Minibinder variants against acyl-coenzyme A thioesterase THEM4

The target was acyl-coenzyme A thioesterase THEM4 from Bacteroidia.

Target sequence: MRKITNPFSHAADNGAYNCFGCSPANEHGLHLEFWEDGDELVAKWQPQNEYEGWIGVLHGGIQATLMDEAAAWLVFVKMKTSGVTSFLNVSYSKPVHISKGEITIRARLMAIEKHIASIECILQDGDGRACAKAEAGYFCFPEKIARAKYNYPGADAFTPE

Starting binder sequence: FVDTDGLTDEPALDIADMALTFADFQDRLSDEARNELIDIADDFGYVLQFEGDGFRLRRKPPQ

Modelled complex:
Amino acid sequence: MRKITNPFSHAADNGAYNCFGCSPANEHGLHLEFWEDGDELVAKWQPQNEYEGWIGVLHGGIQATLMDEAAAWLVFVKMKTSGVTSFLNVSYSKPVHISKGEITIRARLMAIEKHIASIECILQDGDGRACAKAEAGYFCFPEKIARAKYNYPGADAFTPE
Amino acid sequence: FVDTDGLTDEPALDIADMALTFADFQDRLSDEARNELIDIADDFGYVLQFEGDGFRLRRKPPQ
């Protein structure tokens, strides 16, 4: 796997960068980090008891947040632009036990229809079991608009060299 | 129904192409995405108005 650079942490001086999912500056955030693995965008995250729903079980809303963020980063890196989530459909099949350790999220691009990217995310618990799935629809902007209005830094900023 | 008032500049064409997505894929797009496109149009000097399954695009009036 190849680690993805977070270019927004260097651009924070142009304005606040406080994303709950990925900003290292958000004291209350999840601080996700990302990798490429072939066609997949991979996120890894160490769960903590502060994010429980039921005792010892990761809150379903946090699971949805992790998968939405992975989908957004797939758009940055593989679609080479920015966009907005139009919908996120989440299905939960197994509880995610925090005691099992690091969670892995894998996102894949399933289809592109005009400006809509359809993305599938699979969330795996610390034992590698698939526990949740999301289907995300992203309304993607032309790169020029993403750069002008949304401060998209260009795809090379995520994968320098 | 699509009415772009004959606009041919590049930002207007990009905005119109995005707006056509809503005509074709209404059930897969949120009101937030629609409002974001209206806001994009405003930033680039246009007024975008959705009407039924179509839209109107106009240059903003001068101040």

All structures and binding outcomes below were predicted by computer, not measured.

Trial 1. Put simply, D17->Y was predicted to make the binder stick less tightly than the starting design, the initial baseline. In binder helix 1, D17 had hydrogen-bonded to target H115. The variant could not be placed reliably, so loss of that bond and crowding by the ring were only possible explanations.

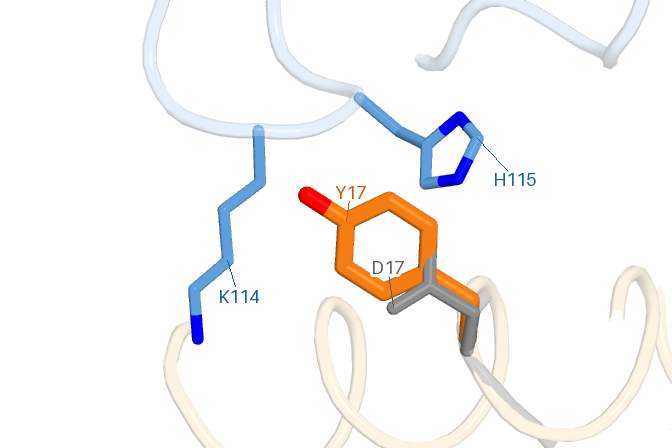
D17->Y, with the old side chain in gray, the new one in orange, and target K114 and H115 in blue. The close-ups each come from a single predicted structure, whose polar contacts are dashed; the description keeps to bonds found in a majority of the models.

Trial 2. Modelling F25->H suggested essentially unchanged binding, and the baseline stayed. The helix 1 phenylalanine had rested against target E113, K114 and I116. Histidine lost the lysine contact but added a hydrogen bond to target E113, perhaps offsetting this and other losses at binder D24 and R28.

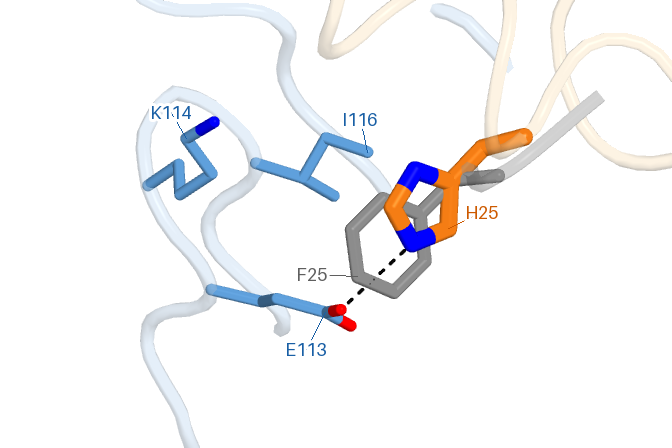
F25->H beside target E113, K114 and I116.

Trial 3. In the E10->R, M18->W and L20->W variant, the predicted interaction was greatly weakened, and no dependable pose emerged. Along helix 1, E10 had formed a salt bridge with target K144, M18 had nestled against target H115, F139 and P142, and L20 had grazed target K114. Charge reversal or added bulk could have been responsible.

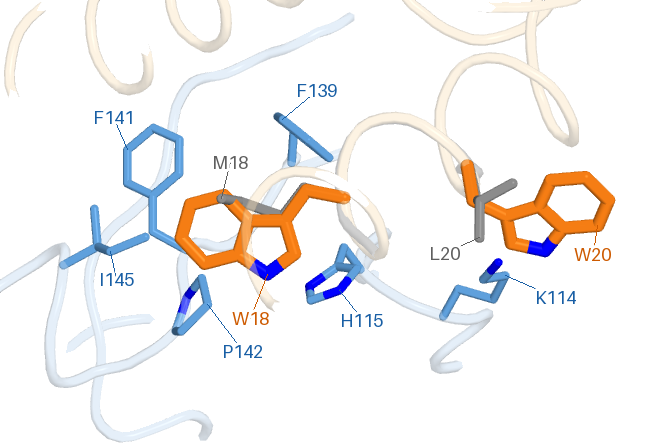
M18->W and L20->W, laid onto the baseline pose, near target K114, H115, F139 and P142.

Trial 4. For E32->R, the computed binding verdict was favorable, and the variant became the baseline. In binder helix 2, glutamate had only brushed target T85. Arginine lay against target V84, while binder S30 gained a hydrogen bond to target S86. The longer aliphatic stem of arginine may have suited the nonpolar valine.

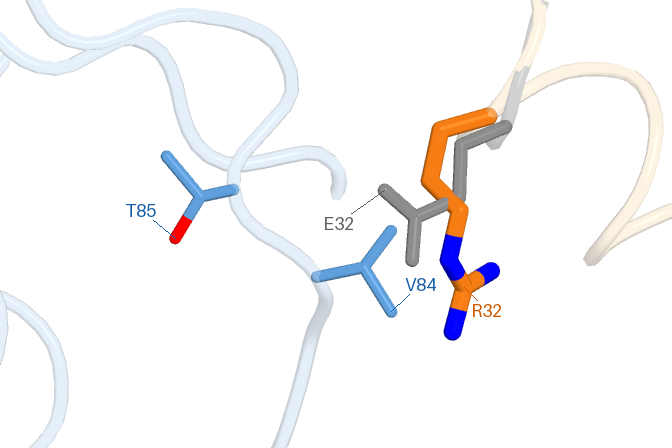
E32->R beside target V84 and T85.

Trial 5. Together, D17->N and F25->L were predicted to make the binder stick less tightly. Asparagine lost the hydrogen bond to target H115, and leucine kept contact with target E113 but not K114 or I116. Either loss could have loosened helix 1.

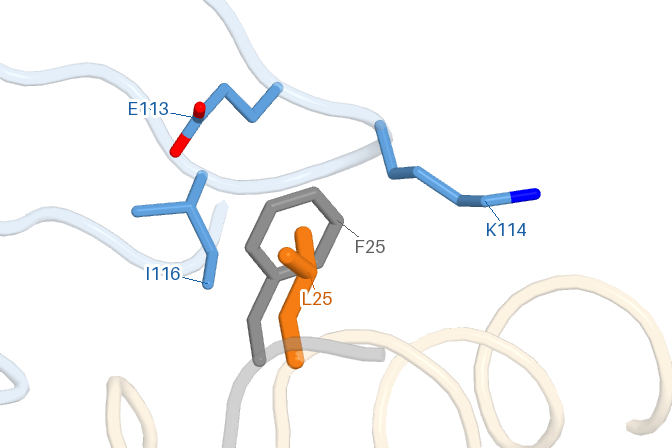
F25->L beside target E113, K114 and I116.

Trial 6. Modelling D43->W suggested better binding, and the mutation was carried forward. The helix 2 aspartate had formed a salt bridge with target K149, whereas tryptophan lay across target A148 and K149. Binder E36 took up a salt bridge to that lysine, and binder F44 reached target A148. Broader coverage of this target helix may have outweighed the lost contact between binder T21 and target F139.

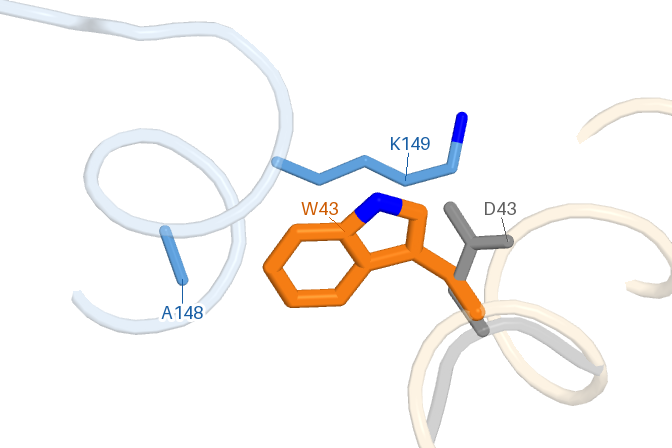
D43->W beside target A148 and K149.

Trial 7. In the F44->Y variant, the predicted interaction was preserved, leaving the baseline unchanged. The helix 2 ring still met target I145, though no longer A148, and binder D17 lost a salt bridge to target K114. The site appeared to accept the added hydroxyl without benefiting from it.

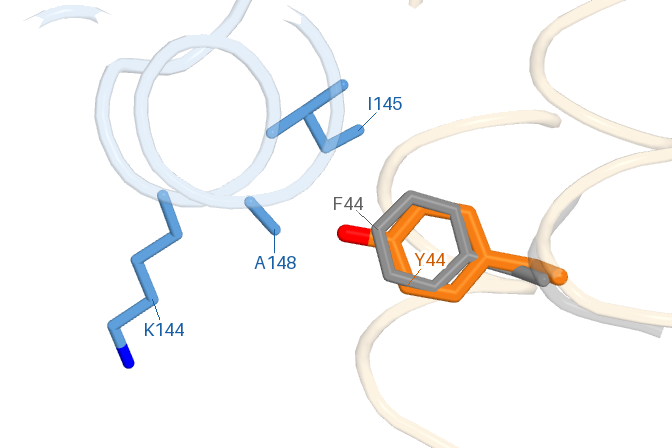
F44->Y near target K144, I145 and A148.

Trial 8. For R28->F, the computed verdict was neutral, and the mutation was not kept. In helix 1, R28 had made salt bridges with target E113 and E135, a hydrogen bond to target S118 and a backbone hydrogen bond to target S86. Phenylalanine gave these up, retained contact with target F87 and added target I116. The polar network therefore seemed replaceable by nonpolar contact.

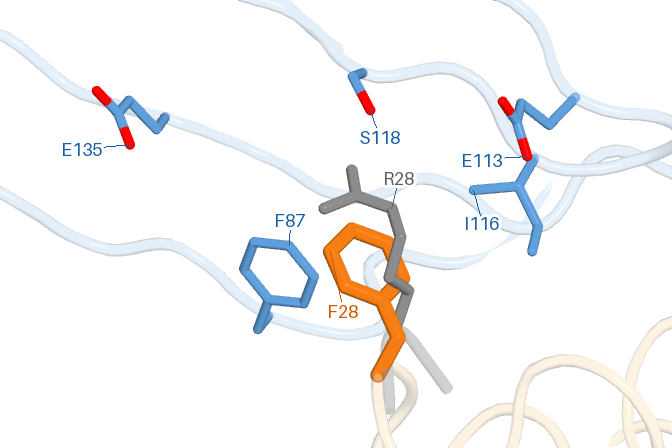
R28->F among target F87, E113, I116, S118 and E135.

Trial 9. Put simply, D24->E, F25->H and W43->D were predicted to leave the binder sticking much as before, so the baseline stayed. Neither acid at binder position 24 engaged the target steadily, H25 kept target I116 but lost E113, and D43 traded target A148 for the salt bridge to K149. The contacts did not clearly explain why undoing the tryptophan cost nothing evident here.

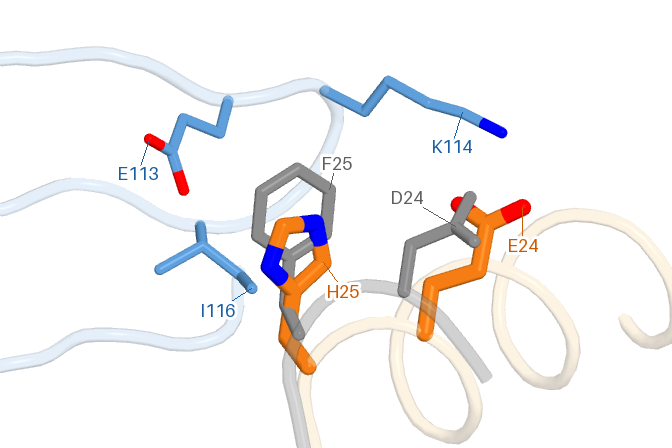
F25->H and D24->E near target E113, K114 and I116.

Trial 10. Modelling D17->T, M18->V and R28->L suggested much poorer binding. Threonine lost the polar links to target K114 and H115, the shorter valine no longer reached target F141, and leucine found no stable partner. Because R28 had been replaceable in trial 8, binder positions 17 and 18 were the likelier causes, although neither was isolated.

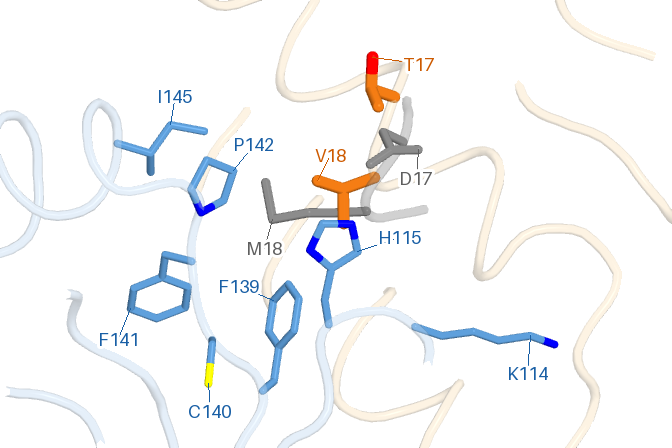
M18->V and D17->T near target K114, H115, F139, F141 and P142.

Trial 11. In the M18->F and F44->Y variant, the predicted interaction was greatly weakened, and the binder's placement became uncertain. M18 had fitted among target H115, F139, F141 and P142, and F44 against target I145 and A148. Since F44->Y alone had been neutral, the result pointed to position 18, where a rigid ring probably could not follow the contours that flexible methionine did.

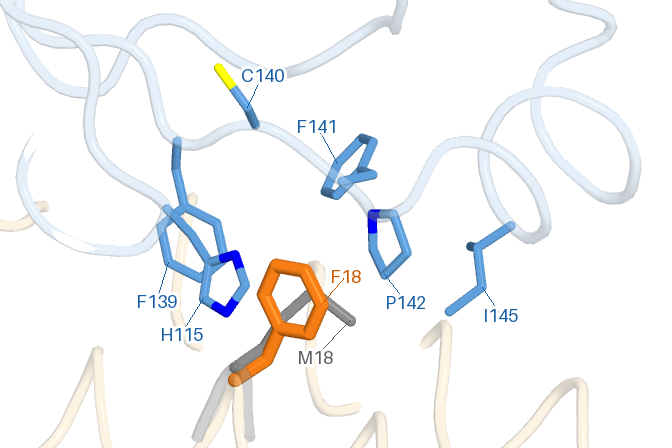
M18->F among target H115, F139, F141 and P142.

Trial 12. For F25->K, L37->I and W43->Y, the computed verdict was neutral, and none was retained. Lysine kept the contacts with target E113 and I116 and added a salt bridge to the glutamate. In helix 2, isoleucine still met target F139, while tyrosine covered target A148 and K149 and hydrogen-bonded to the alanine's backbone. Each replacement seemed to do much of its predecessor's job.

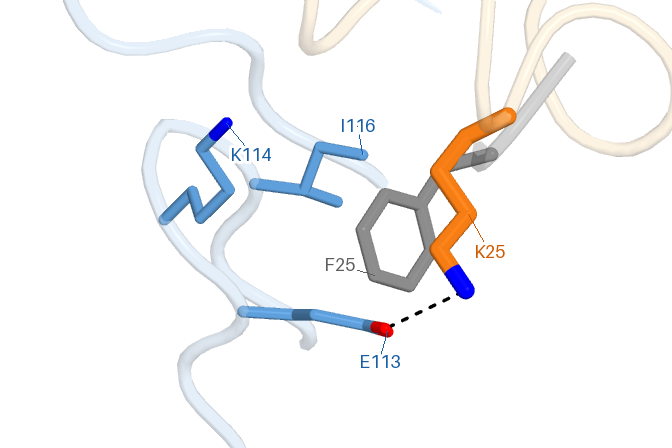
F25->K beside target E113, K114 and I116.

Trial 13. Together, R28->S, A33->V and E36->F were predicted to make the binder stick more tightly, and all entered the baseline. Serine gave up the arginine's polar network. In helix 2, valine kept target F139 and also reached target S86, while phenylalanine stayed against target V84, F141 and Y150 without the glutamate's polar bonds to K149 and Y150. Fuller nonpolar packing was a plausible reason, but no single mutation could be credited.

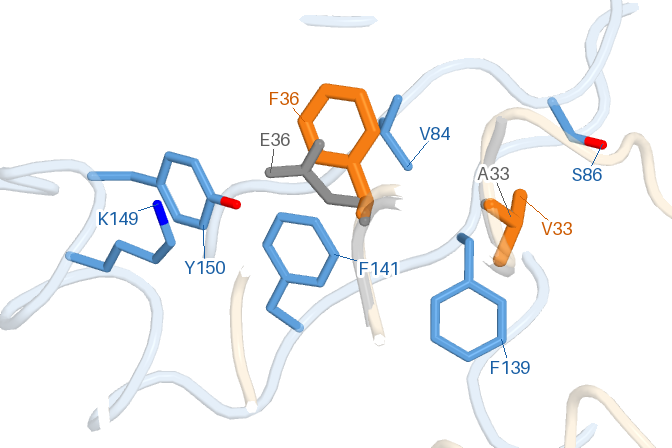
E36->F and A33->V near target V84, S86, F139, F141 and Y150.

Trial 14. Modelling D14->Y, M18->W and L29->N suggested much poorer binding and gave no trustworthy pose. Binder D14 had touched target P142, M18 had occupied the adjoining site, and loop residue L29 had covered target I116 and F139. Crowding by the rings, or a polar amide on a hydrophobic patch, could have disrupted the fit.

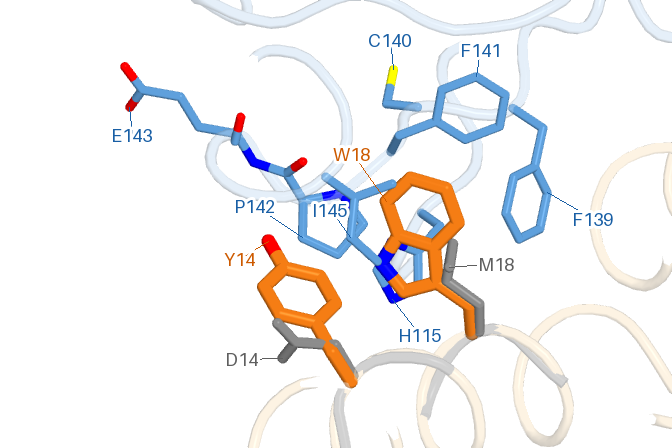
M18->W and D14->Y, laid onto the baseline pose, near target H115, F139, F141 and P142.

Trial 15. In the D24->E and F36->E variant, the predicted interaction was strengthened, giving a new baseline. E24 maintained the salt bridge to target K114. The restored E36 matched the ring's contacts with target V84, F141 and Y150 and recovered the hydrogen bond to the tyrosine. That bond or the longer reach of E24 may have helped, and F36 appeared unnecessary for sustaining the gain of trial 13.

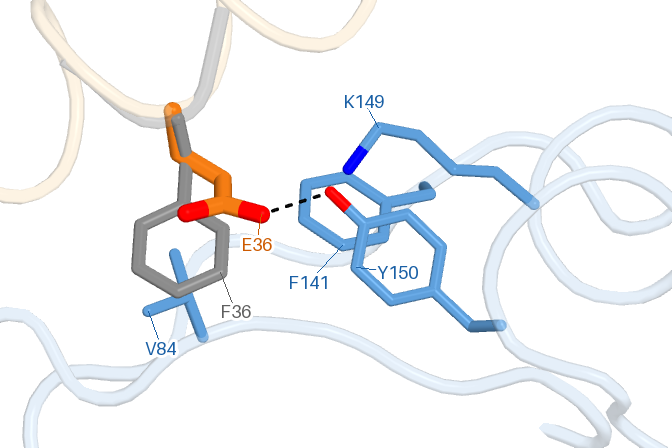
F36->E among target V84, F141, K149 and Y150.

Trial 16. For F25->Y, the computed verdict was neutral, and phenylalanine stayed. Both rings rested against target E113 and I116, and the hydroxyl found no new partner.

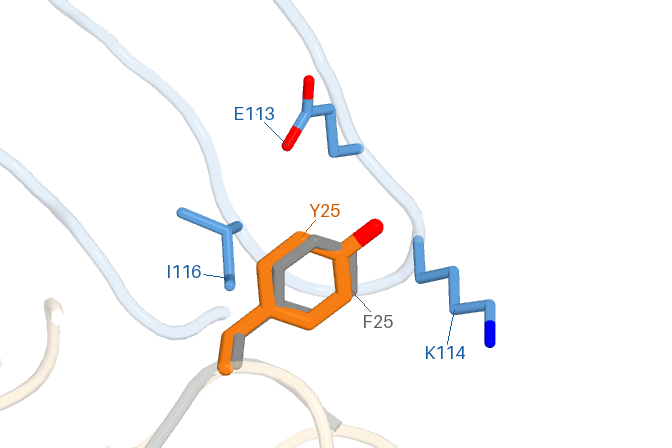
F25->Y beside target E113, K114 and I116.

Trial 17. Put simply, E10->Q was predicted to leave the binder sticking about as before, and it was not adopted. Glutamine lost both the packing and the salt bridge with target K144. That ion pair apparently contributed little, as is common where water competes for the charges.

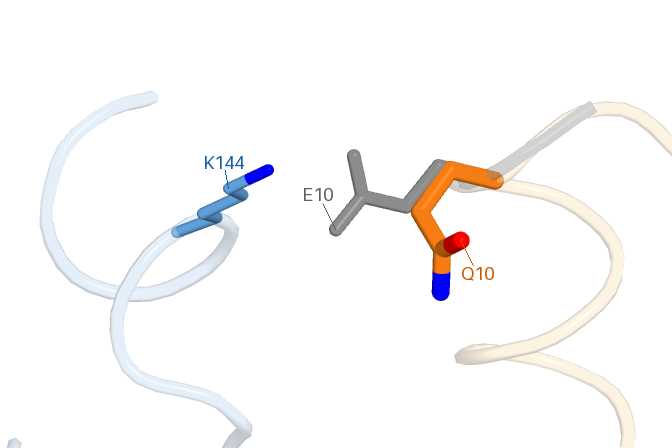
E10->Q beside target K144.

Trial 18. Modelling I15->V and L29->Y suggested much poorer binding. In helix 1, valine lost only a glancing contact with target I145. In the loop, tyrosine kept target I116 but left F139 for S86, F87 and G137, and binder S30 lost a hydrogen bond to target S86. A poor fit of the larger ring was the likelier cause, though it was not tested alone.

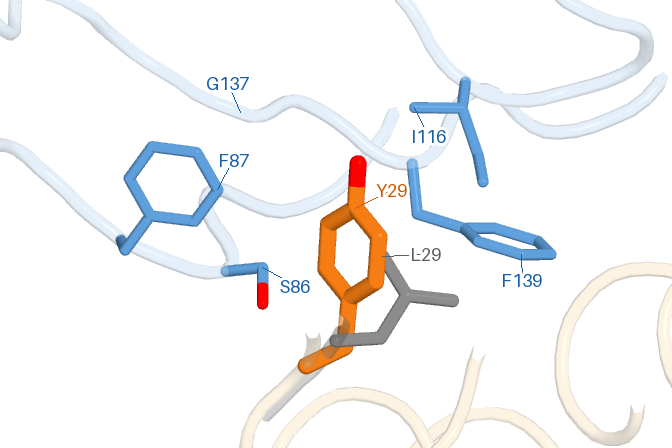
L29->Y among target S86, F87, I116, G137 and F139.

Trial 19. In the R32->D and D39->G variant, the predicted interaction was weakened. The short aspartate lost target V84, the contact gained in trial 4. Binder position 39 remained at the fringe of target K149, but glycine could also have destabilized helix 2.

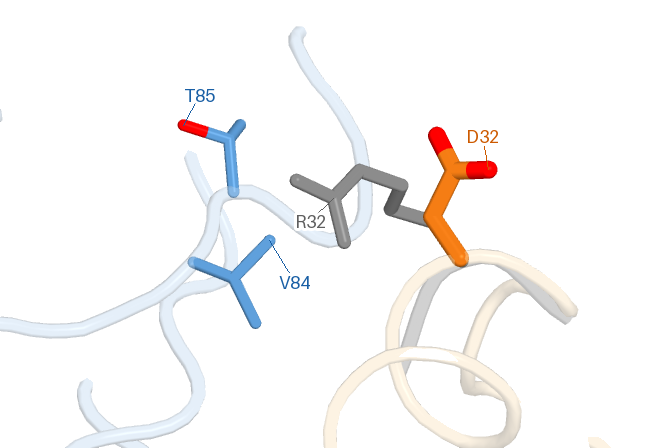
R32->D beside target V84 and T85.

The best design overall was the variant from trial 15, which carried D24->E, R28->S, E32->R, A33->V and D43->W relative to the start. Its predicted binding was far better than that of the starting design, and its interface was modelled with confidence.

Final binder sequence: FVDTDGLTDEPALDIADMALTFAEFQDSLSDRVRNELIDIADWFGYVLQFEGDGFRLRRKPPQ

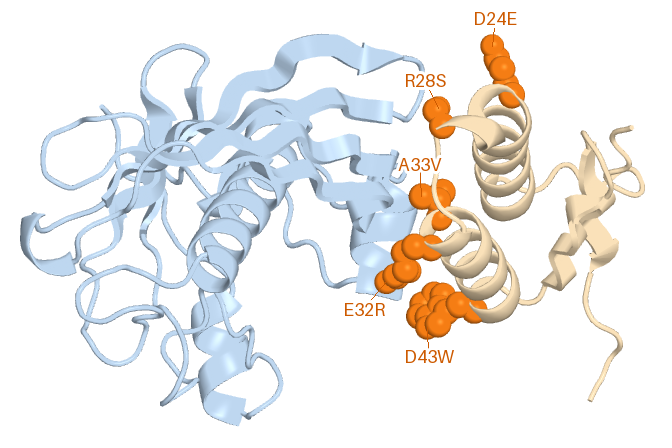
The final complex, with the target in pale blue, the binder in pale orange and the side chains that differ from the start as orange spheres.

Taken together, the predictions favored a binder that covered the hydrophobic surface around target I116, F139 and F141 with moderately sized side chains: M18, T21, L29, V33, L37 and I40. Flexible methionine at 18 and leucine at 29 looked the least replaceable, since every variant altering either fared far worse, though always alongside other mutations. Aspartate was favored at binder position 17, where it hydrogen-bonded to target H115.

Around this core, the favored design had a long arginine at 32 against target V84, serine at 30 bonded to target S86, and glutamates at 24 and 36 paired with target K114 and Y150, respectively. Aromatic rings at 43 and 44 covered the target helix bearing I145, A148 and K149, although the advantage of W43 was not evident in every combination. Binder positions 10 and 28 could give up their salt bridges, and position 25 accepted aromatic residues or lysine that still reached target I116. The predictions argued against replacing D17, against rings at 18 or 29 and, less certainly, against valine at 18, asparagine at 29, and an acid at 32 combined with glycine at 39.